Target, a GYD domain-containing protein from Halobacteria: MPTYVTLWNFTPEGAKTVQDSPSNLDRVADRFQELGGELREYYLLMGQYDSVSICDFPDDQTAAQAVLSVLEEGNATAETLRGFTGEEFAKMVDDMA

Starting antibody Fv, heavy (HC) and light (LC) variable domains: VH: QVQLVQSGAEVKKPGSSVKVSCKASGGSSSGYVISWVRQAPGQGLEWMGGIIVKLDRANYAQKFQGRVTITADESTSTAYMELSSLRSEDTAVYYCARAVFDPDGRSSYVWGKGTTVTVSS VL: QSVLTQPPSVSAAPGQKVTISCSGSSSDFRSERVSWYQQLPGTAPKLLIYDNDERASGIPDRFSGSKSGTSATLGITGLQTGDEADYYCGTKYGWRAYILVFGGGTKLTVL

Folding the sequences together gives this model.
Amino acid sequence: MPTYVTLWNFTPEGAKTVQDSPSNLDRVADRFQELGGELREYYLLMGQYDSVSICDFPDDQTAAQAVLSVLEEGNATAETLRGFTGEEFAKMVDDMA
Amino acid sequence: QVQLVQSGAEVKKPGSSVKVSCKASGGSSSGYVISWVRQAPGQGLEWMGGIIVKLDRANYAQKFQGRVTITADESTSTAYMELSSLRSEDTAVYYCARAVFDPDGRSSYVWGKGTTVTVSS
Amino acid sequence: QSVLTQPPSVSAAPGQKVTISCSGSSSDFRSERVSWYQQLPGTAPKLLIYDNDERASGIPDRFSGSKSGTSATLGITGLQTGDEADYYCGTKYGWRAYILVFGGGTKLTVL
């Protein structure tokens, strides 16, 4: 199952409404579920990025739609990475041998 | 409007298994999440497990772990719940429920009519 | 996992108002969204309220929901004998919509 890691930063607009972020996260999770995916983990971060999400989606197009649905609200920017679990990585290495 | 049609009532002996089906019609192509909830006579609602169909990811309540298997066939829009090693305490009405989303993306559930499973010797 | 607590029964006369409470653990429940279900005898649960206070389609406005802090409330005004049923509150576990948690149910008797 494809895993996606998204690194988020608040826009100036998003920072103004940070007190609403827990409710907004819950709505984002529902939206991701409506698209057929799942928000597995979310962390508020200190430093270069403001938060990280770890999600599963059935394919890249769905993952892109999910990220776009958050971006169109204008409250965050995103960098999305296609991830592989440690188990998937181990299998890739085995197939190399 | 999503409709959920469940399979008919079943009478089972202790130690056997039962497989209940739940077919959805009229739903959108959006996310397909099915939960299974049972209700023993005179008792409350008890979540058994659920599945995210697009991810083929099932999760089960601890009480049923090892006895319940939830699967789905997206091509027929049908979900299944199989409960094994039946006991008299498993006599209940078994409901499927599907997540639906309003225009703001807020989730709620549509319920099937239920399937009565009776476990007796 | 949250435990949702409801009174086992409530009663009121036709035409009166009743409220049914639902409480959970303070940390998890504050961020959780509550649904309310009506179960008439011999029938499947029917959604009344979702997202704390949104009425489901076709539900009359004499049914209302609210939530504050560690408690959610279903309000029913203008009680009718047909409202006699079991009422359940429910949440999803955290923000994971496919994991459901239910209260123990409240039997409403209309005298």

The site comprised a helical stretch from Pro22 to Leu35, a turn at Gly36 and Gly37, a strand from Glu38 to Tyr42, and nearby Met1, Asp56 and Pro58. It was rich in acidic side chains. Antibody residues are prefixed HC or LC and numbered sequentially along each chain; residues without a prefix belong to the target. All structures and binding outcomes were estimated computationally, and none was measured. Each mutant was made from, and compared with, the best design so far (the incumbent).

## Mutant 1

HC p.Ala99Leu replaced a CDR-H3 alanine that had no persistent target contact. The mutant was predicted to associate more readily than the starting antibody and became the incumbent. HC Leu99 packed against Asp30, while HC Ile52 gained contact with Gln33 and Gly36, and HC Arg98 paired with Glu34. The longer side chain probably filled space beside the helix, outweighing a lost backbone hydrogen bond from HC Ser107 to Asp30.

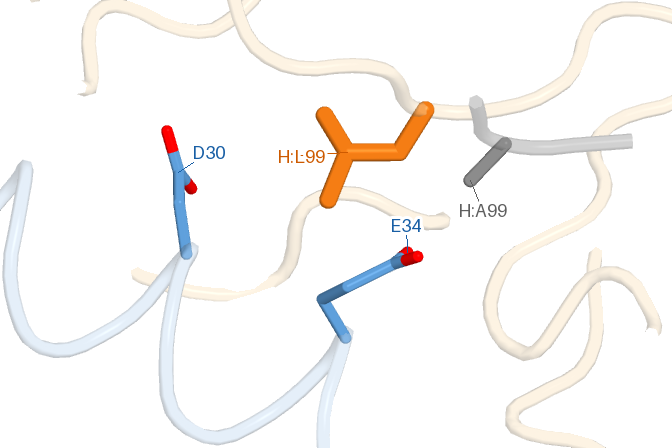
HC p.Ala99Leu beside Asp30 and Glu34, with the old side chain gray, the new one orange and target residues blue. Only one of the repeated predictions is pictured each time, with dashes for its possible hydrogen bonds; the text goes by what most predictions agree on, which may be fewer bonds.

## Mutant 2

In HC p.Leu55Asn/LC p.Arg33Asp/LC p.Tyr98Lys, the original leucine had rested on Met1, Gly37, Phe57 and Pro58, the arginine had formed salt bridges with Asp26 and Asp30, and the tyrosine had hydrogen-bonded to Glu38. Predicted affinity was far lower than the incumbent's. No reliable pose emerged. Placing aspartate near acidic residues and removing nonpolar packing were both plausible, unseparated causes.

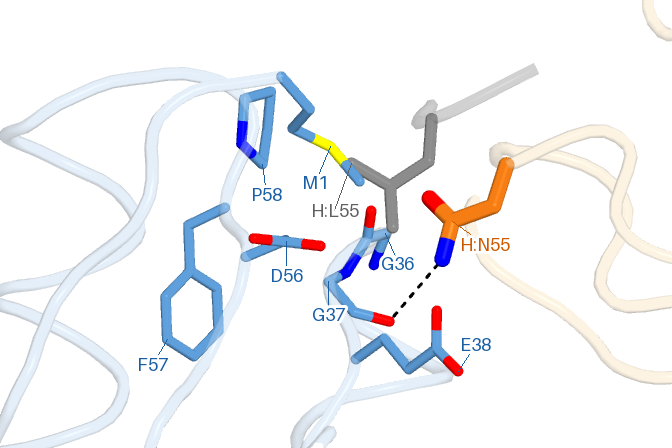
HC p.Leu55Asn with Met1, Gly37, Phe57 and Pro58.

## Mutant 3

LC p.Tyr98Arg changed only the CDR-L3 tyrosine that packed and hydrogen-bonded against Glu38. With it in place, predicted binding fell sharply. The arginine lay against Gln33 without forming a salt bridge, and LC Trp95 and LC Ala97 lost their backbone hydrogen bonds to Gln33. In this loop, the added charge apparently could not repay the disrupted contacts.

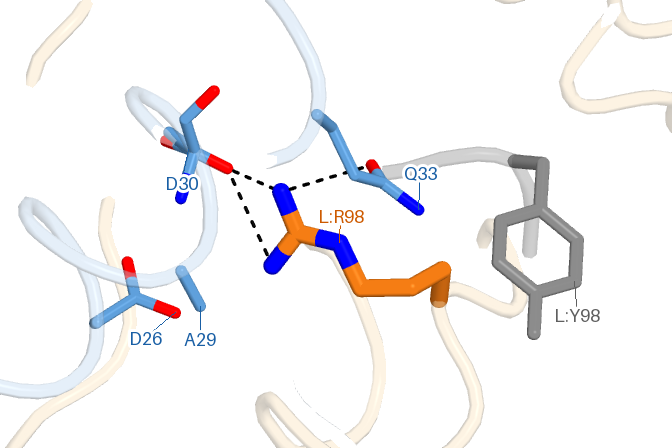
LC p.Tyr98Arg near Asp26, Asp30 and Gln33, with the old binder laid onto the new pose.

## Mutant 4

HC p.Tyr32Val shortened a CDR-H1 residue that grazed Gln33 and Glu34. The mutation was predicted to destabilize the complex. Valine retained only a marginal contact with Glu34. So small a change at the interface did not readily explain the result, although the ring may have supported the loop.

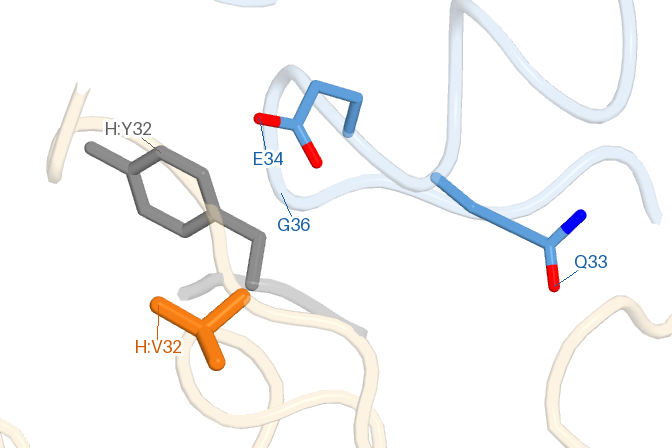
HC p.Tyr32Val near Gln33, Glu34 and Gly36.

## Mutant 5

LC p.Glu32Phe/LC p.Trp95Leu altered a CDR-L1 glutamate with no stable contact and a CDR-L3 tryptophan that spanned Leu25, Ala29 and Leu39 through Tyr42. The mutant was expected to associate less readily than the incumbent. LC Phe32 also stayed clear of the target. LC Leu95 kept the nonpolar partners but no longer reached Arg40, Glu41 or Tyr42, suggesting a cost from reduced coverage of the strand.

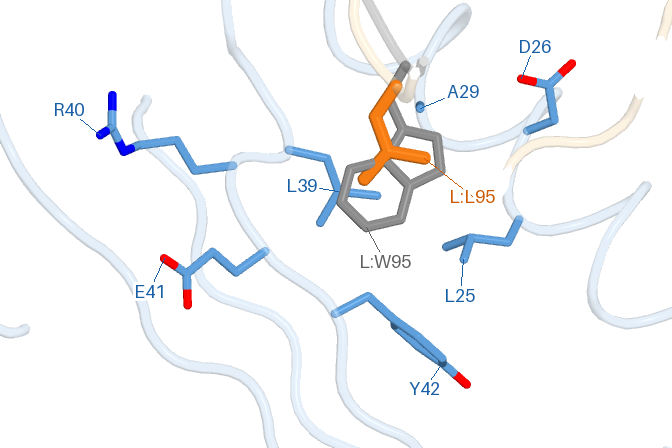
LC p.Trp95Leu with Leu25, Ala29 and Leu39 through Tyr42.

## Mutant 6

LC p.Trp95Leu/LC p.Ala97Val replaced the same tryptophan and an alanine, both of which hydrogen-bonded to Gln33 through their backbones. Computed affinity was lower than the incumbent's. Both bonds disappeared, LC Leu95 again covered less of the strand, and LC Val97 packed on Gln33. That packing was probably insufficient compensation.

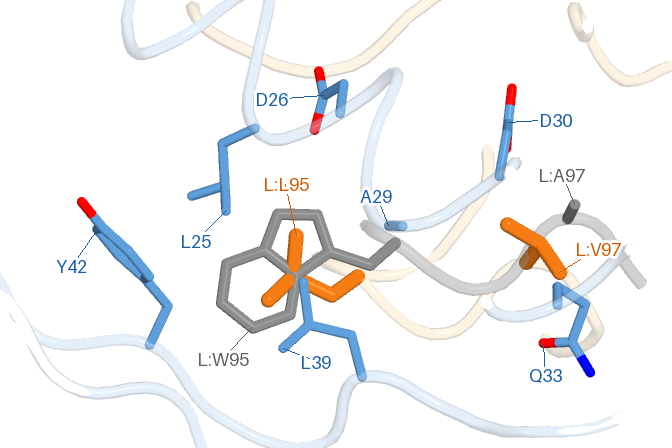
LC p.Trp95Leu/LC p.Ala97Val with Leu25, Ala29, Gln33 and Leu39.

## Mutant 7

HC p.Leu55Ile/HC p.Phe101Tyr changed the CDR-H2 leucine beside Met1 and Gly37 and the CDR-H3 phenylalanine lying on Asp30, Arg31 and Glu34. Predicted binding dropped steeply. The complex could not be modelled with confidence, so it remained unclear whether the altered branching or the added hydroxyl was poorly tolerated.

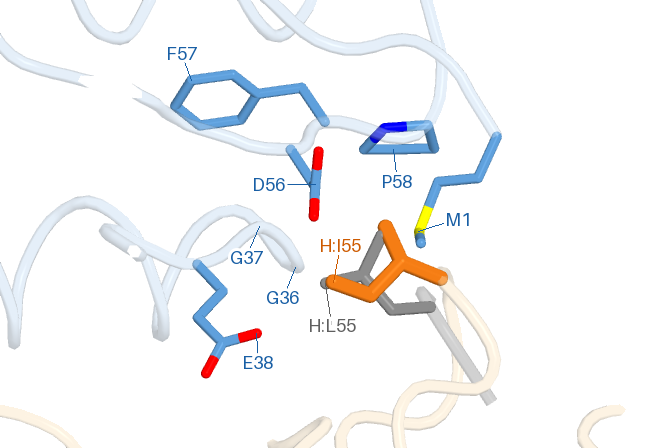
HC p.Leu55Ile with Met1, Gly37, Phe57 and Pro58.

## Mutant 8

LC p.Glu32Phe alone replaced the glutamate that lacked a lasting target contact. It was predicted to leave the stability of the complex essentially unchanged, and the incumbent was kept. The phenylalanine did not engage the target either, although some HC contacts shifted. This implicated LC p.Trp95Leu as the likelier cause of the decline in mutant 5.

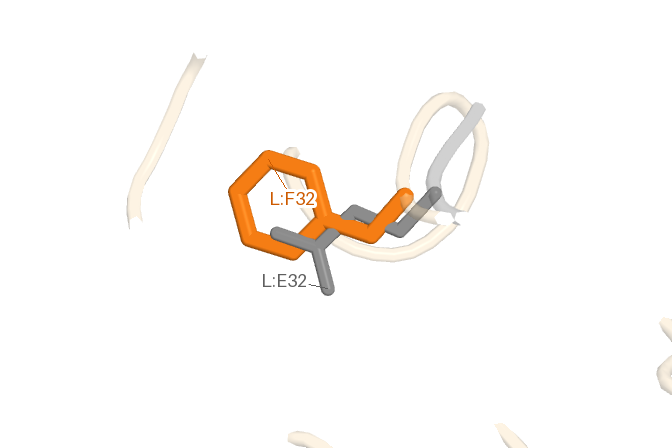
LC p.Glu32Phe, with no target residue close enough to be drawn.

## Mutant 9

HC p.Tyr32Phe/HC p.Arg57Asp/LC p.Arg33Leu altered the tyrosine skirting Gln33 and Glu34, the HC arginine paired with Glu38 and Asp56, and the LC arginine paired with Asp26 and Asp30. The mutant was predicted to associate far less readily than the incumbent. HC Asp57 now faced the like charge of Glu38, LC Leu33 merely packed on Arg27, and HC Phe32 brushed Glu34. Lost charge complementarity was the likely explanation, though no single mutation could be blamed.

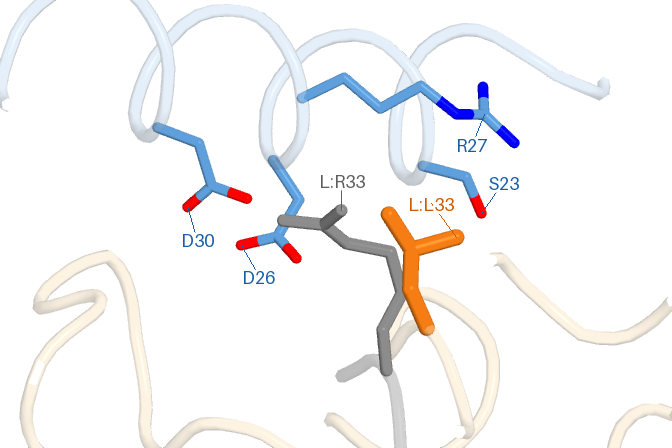
LC p.Arg33Leu near Ser23, Asp26, Arg27 and Asp30.

## Mutant 10

LC p.Trp95Leu/LC p.Ala97Val/LC p.Tyr98Arg combined the mutations of mutants 3 and 6. The original tryptophan had covered helix and strand, the alanine had bonded to Gln33, and the tyrosine to Glu38. Predicted affinity was higher, and this mutant became the incumbent.

LC Arg98 now formed salt bridges with Asp26 and Asp30 and a hydrogen bond to the Asp26 backbone. LC Val97 bonded to Glu38 through its backbone, while LC Leu95 packed on Leu25 and Leu39 and kept its backbone bond to Gln33. Since each part had been unfavorable separately, the mutations appeared to cooperate, perhaps because the reshaped loop let the arginine reach the acidic helix.

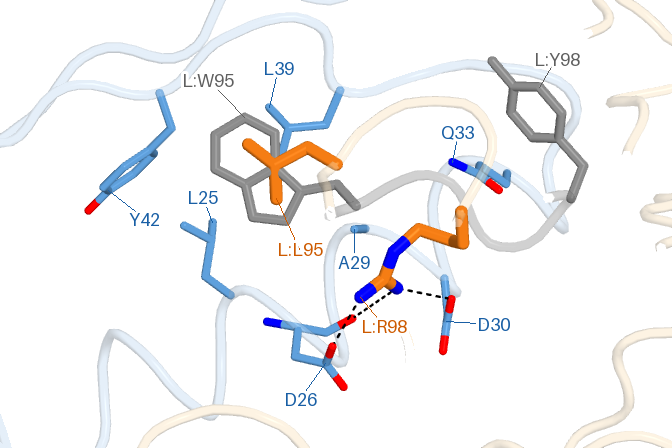
LC p.Trp95Leu/LC p.Tyr98Arg with Leu25, Asp26, Asp30, Gln33 and Leu39.

## Mutant 11

HC p.Leu55Phe/LC p.Arg33Gln replaced the leucine now lying on Met1, Gly37 and Glu38, and the arginine now hydrogen-bonded to Ser23 and packed on Arg27. With both in place, modelled binding fell markedly. HC Phe55 lost Gly37, and nearby HC Arg57 lost its salt bridge with Asp56. LC Gln33 bonded to Arg27 but released Ser23. A ring too bulky for the turn, the lost Ser23 bonds, or both could have been responsible.

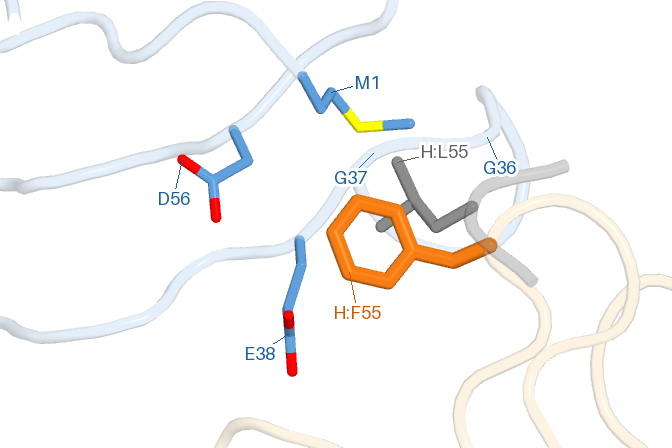
HC p.Leu55Phe with Met1, Gly37, Glu38 and Asp56.

## Mutant 12

LC p.Arg96Phe/LC p.Arg98Leu exchanged two CDR-L3 arginines, the first bound to Glu41 and the Arg40 backbone, the second to Asp26 and Asp30. The pair was predicted to destabilize the complex severely. No dependable pose was obtained, plausibly because nonpolar side chains could replace neither the salt bridges nor the side-chain hydrogen bonds.

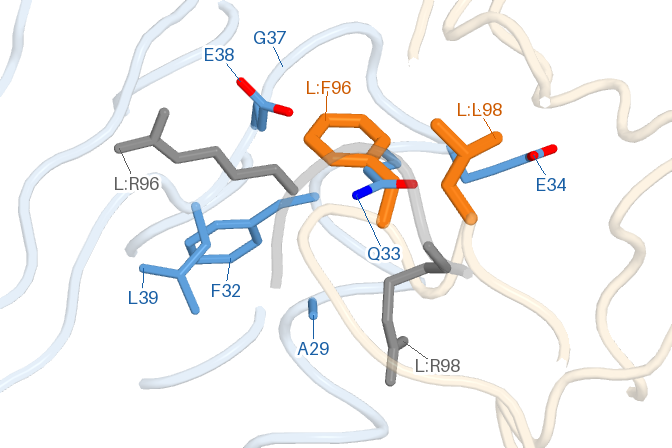
LC p.Arg96Phe/LC p.Arg98Leu near Gln33, Glu38 and Leu39, with the mutant laid onto the earlier design's pose.

## Mutant 13

In HC p.Val33His/HC p.Lys54Phe/LC p.Val97Lys, the original residues had respectively packed on Gln33, packed on Gly36 and made a backbone hydrogen bond to Glu38. The mutant was expected to associate much less readily than the incumbent. Its placement on the target was uncertain. Bulkier side chains may have crowded the helix end and turn, but no contacts were available to confirm this.

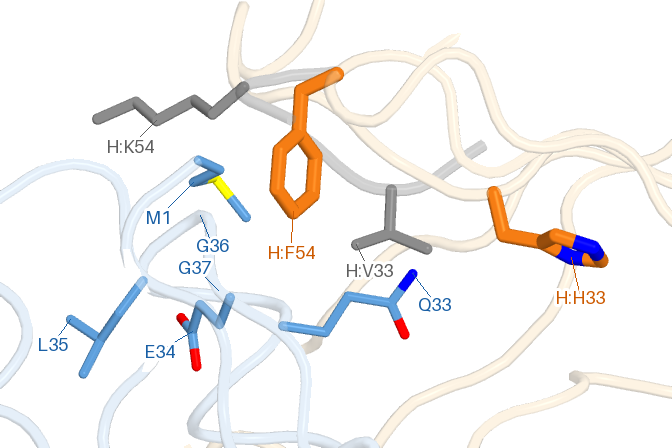
HC p.Lys54Phe/HC p.Val33His near Gln33, Glu34, Gly36 and Gly37.

## Mutant 14

HC p.Phe101His/LC p.Lys92Arg changed the phenylalanine on Asp30, Arg31 and Glu34 and the lysine paired with Asp30. Computed affinity was far below the incumbent's. LC Arg92 preserved the salt bridge, but HC His101 touched only Glu34, and HC Ser107 lost its hydrogen bond to Asp30. Poorer packing by the polar ring was a plausible cause, although it was not isolated.

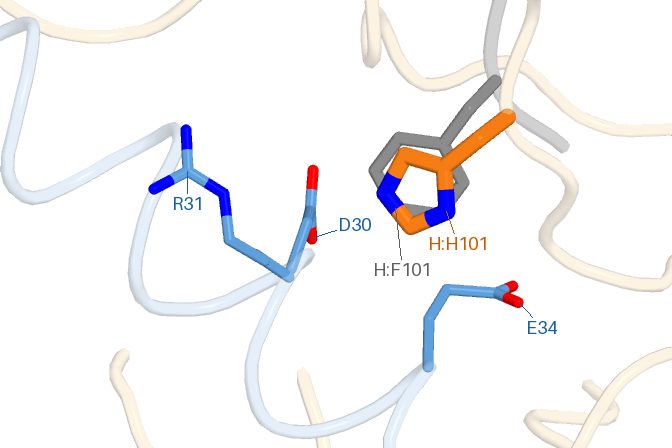
HC p.Phe101His with Asp30, Arg31 and Glu34.

## Mutant 15

HC p.Val33His/HC p.Lys54Gln/HC p.Phe101Tyr altered the residues packed on Gln33, on Gly36, and on Asp30, Arg31 and Glu34, respectively. Predicted binding declined greatly. HC His33 made no lasting contact, HC Gln54 only skimmed Gly36, and HC Tyr101 bonded to the Asp30 backbone but left Arg31. HC Arg57 also lost Asp56. Loosened HC contacts apparently outweighed new salt bridges from LC Arg33 and LC Lys92.

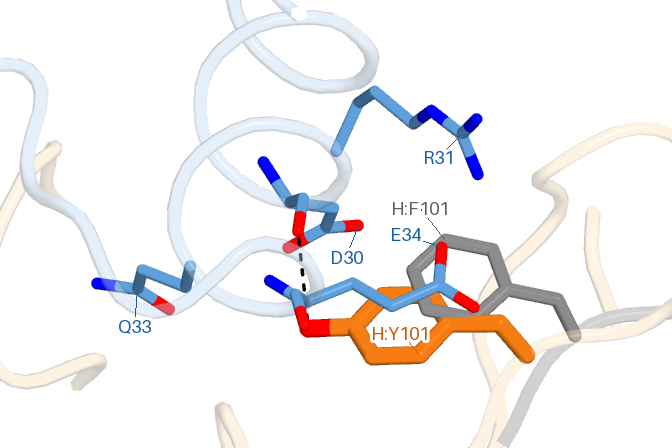
HC p.Phe101Tyr with Asp30, Arg31, Gln33 and Glu34.

## Mutant 16

HC p.Leu99Val/LC p.Lys92Arg/LC p.Leu95Asn replaced the leucine and lysine that met Asp30 and the leucine resting on Leu25 and Leu39. The combination was predicted to destabilize the complex strongly. Modelling gave no trustworthy pose. A shorter reach toward Asp30 or a polar amide on the nonpolar patch might have contributed, and the arginine could not be excluded.

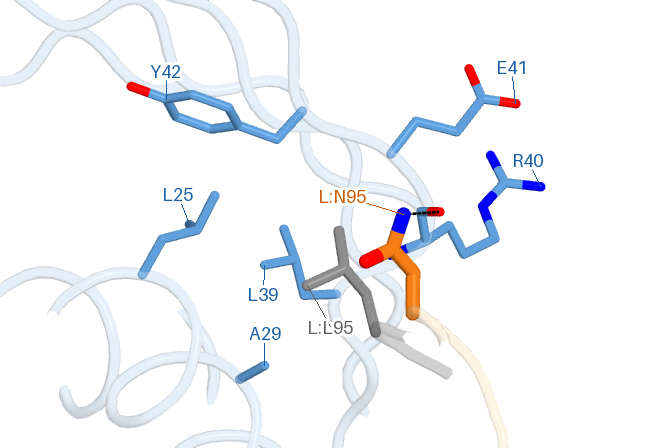
LC p.Leu95Asn with Leu25, Ala29 and Leu39.

## Mutant 17

HC p.Phe101Leu/HC p.Ser107Gly changed the phenylalanine on Asp30, Arg31 and Glu34 and a CDR-H3 serine hydrogen-bonded to Asp30. The mutant was predicted to associate more readily than the incumbent and replaced it. HC Leu101 retained the ring's partners, whereas HC Gly107 gave up the hydrogen bond. LC Lys92 regained a salt bridge with Asp26, and LC Leu95 lost Leu25. Smaller side chains may have let the helix sit more comfortably, but neither mutation was tested alone.

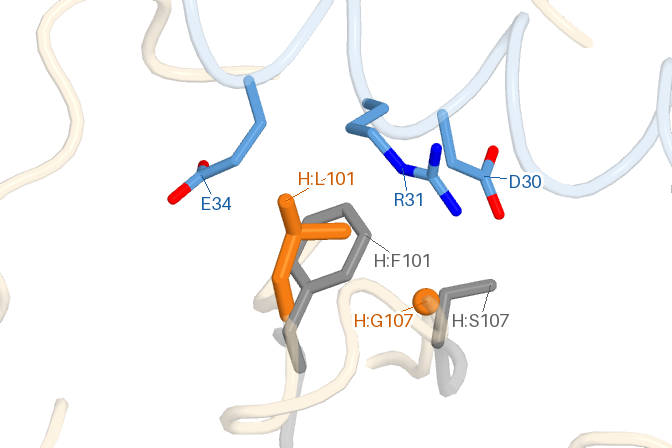
HC p.Phe101Leu/HC p.Ser107Gly with Asp30, Arg31 and Glu34.

## Final design and target preferences

Mutant 17 was the best design overall: VH: QVQLVQSGAEVKKPGSSVKVSCKASGGSSSGYVISWVRQAPGQGLEWMGGIIVKLDRANYAQKFQGRVTITADESTSTAYMELSSLRSEDTAVYYCARLVLDPDGRGSYVWGKGTTVTVSS VL: QSVLTQPPSVSAAPGQKVTISCSGSSSDFRSERVSWYQQLPGTAPKLLIYDNDERASGIPDRFSGSKSGTSATLGITGLQTGDEADYYCGTKYGLRVRILVFGGGTKLTVL

It carried HC p.Ala99Leu/HC p.Phe101Leu/HC p.Ser107Gly and LC p.Trp95Leu/LC p.Ala97Val/LC p.Tyr98Arg. Its interface was modelled confidently, and its predicted binding was far better than that of the starting antibody.

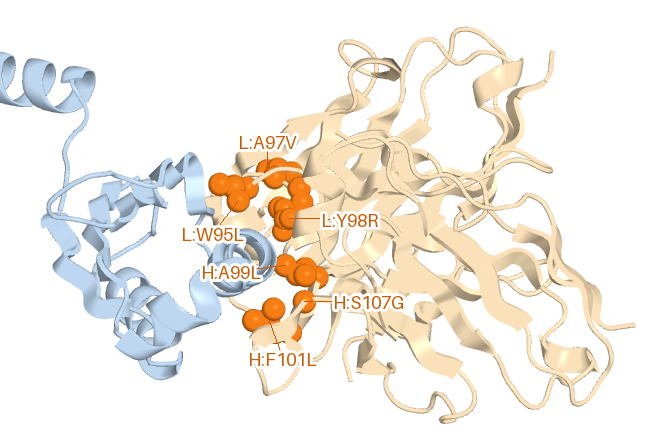
The final complex, with the target pale blue, the antibody pale orange and side chains differing from the start shown as orange spheres.

The predictions favored basic side chains opposite the target's acidic groups: LC Lys92 and LC Arg98 at Asp26 and Asp30, LC Arg96 at Glu41, and HC Arg57 at Glu38 and Asp56. LC Arg33 added hydrogen bonds to Ser23 and Asn24. Between these anchors they favored moderately sized aliphatic residues, with HC Leu99 and HC Leu101 on the helix, HC Val33 and HC Ile52 at Gln33, and HC Leu55 at Met1 and the glycine turn. CDR-L3 worked as a unit: LC Leu95 on Leu39, LC Val97 with its backbone bond to Glu38, and LC Arg98 were favored only together.

The predictions disfavored shortening HC Tyr32 to valine. They also disfavored mutants that made the arginine anchors acidic or neutral, replaced HC Leu55, or put histidine at HC 33 or a polar ring at HC 101. These latter changes were only tried alongside other mutations, so their individual costs remained uncertain.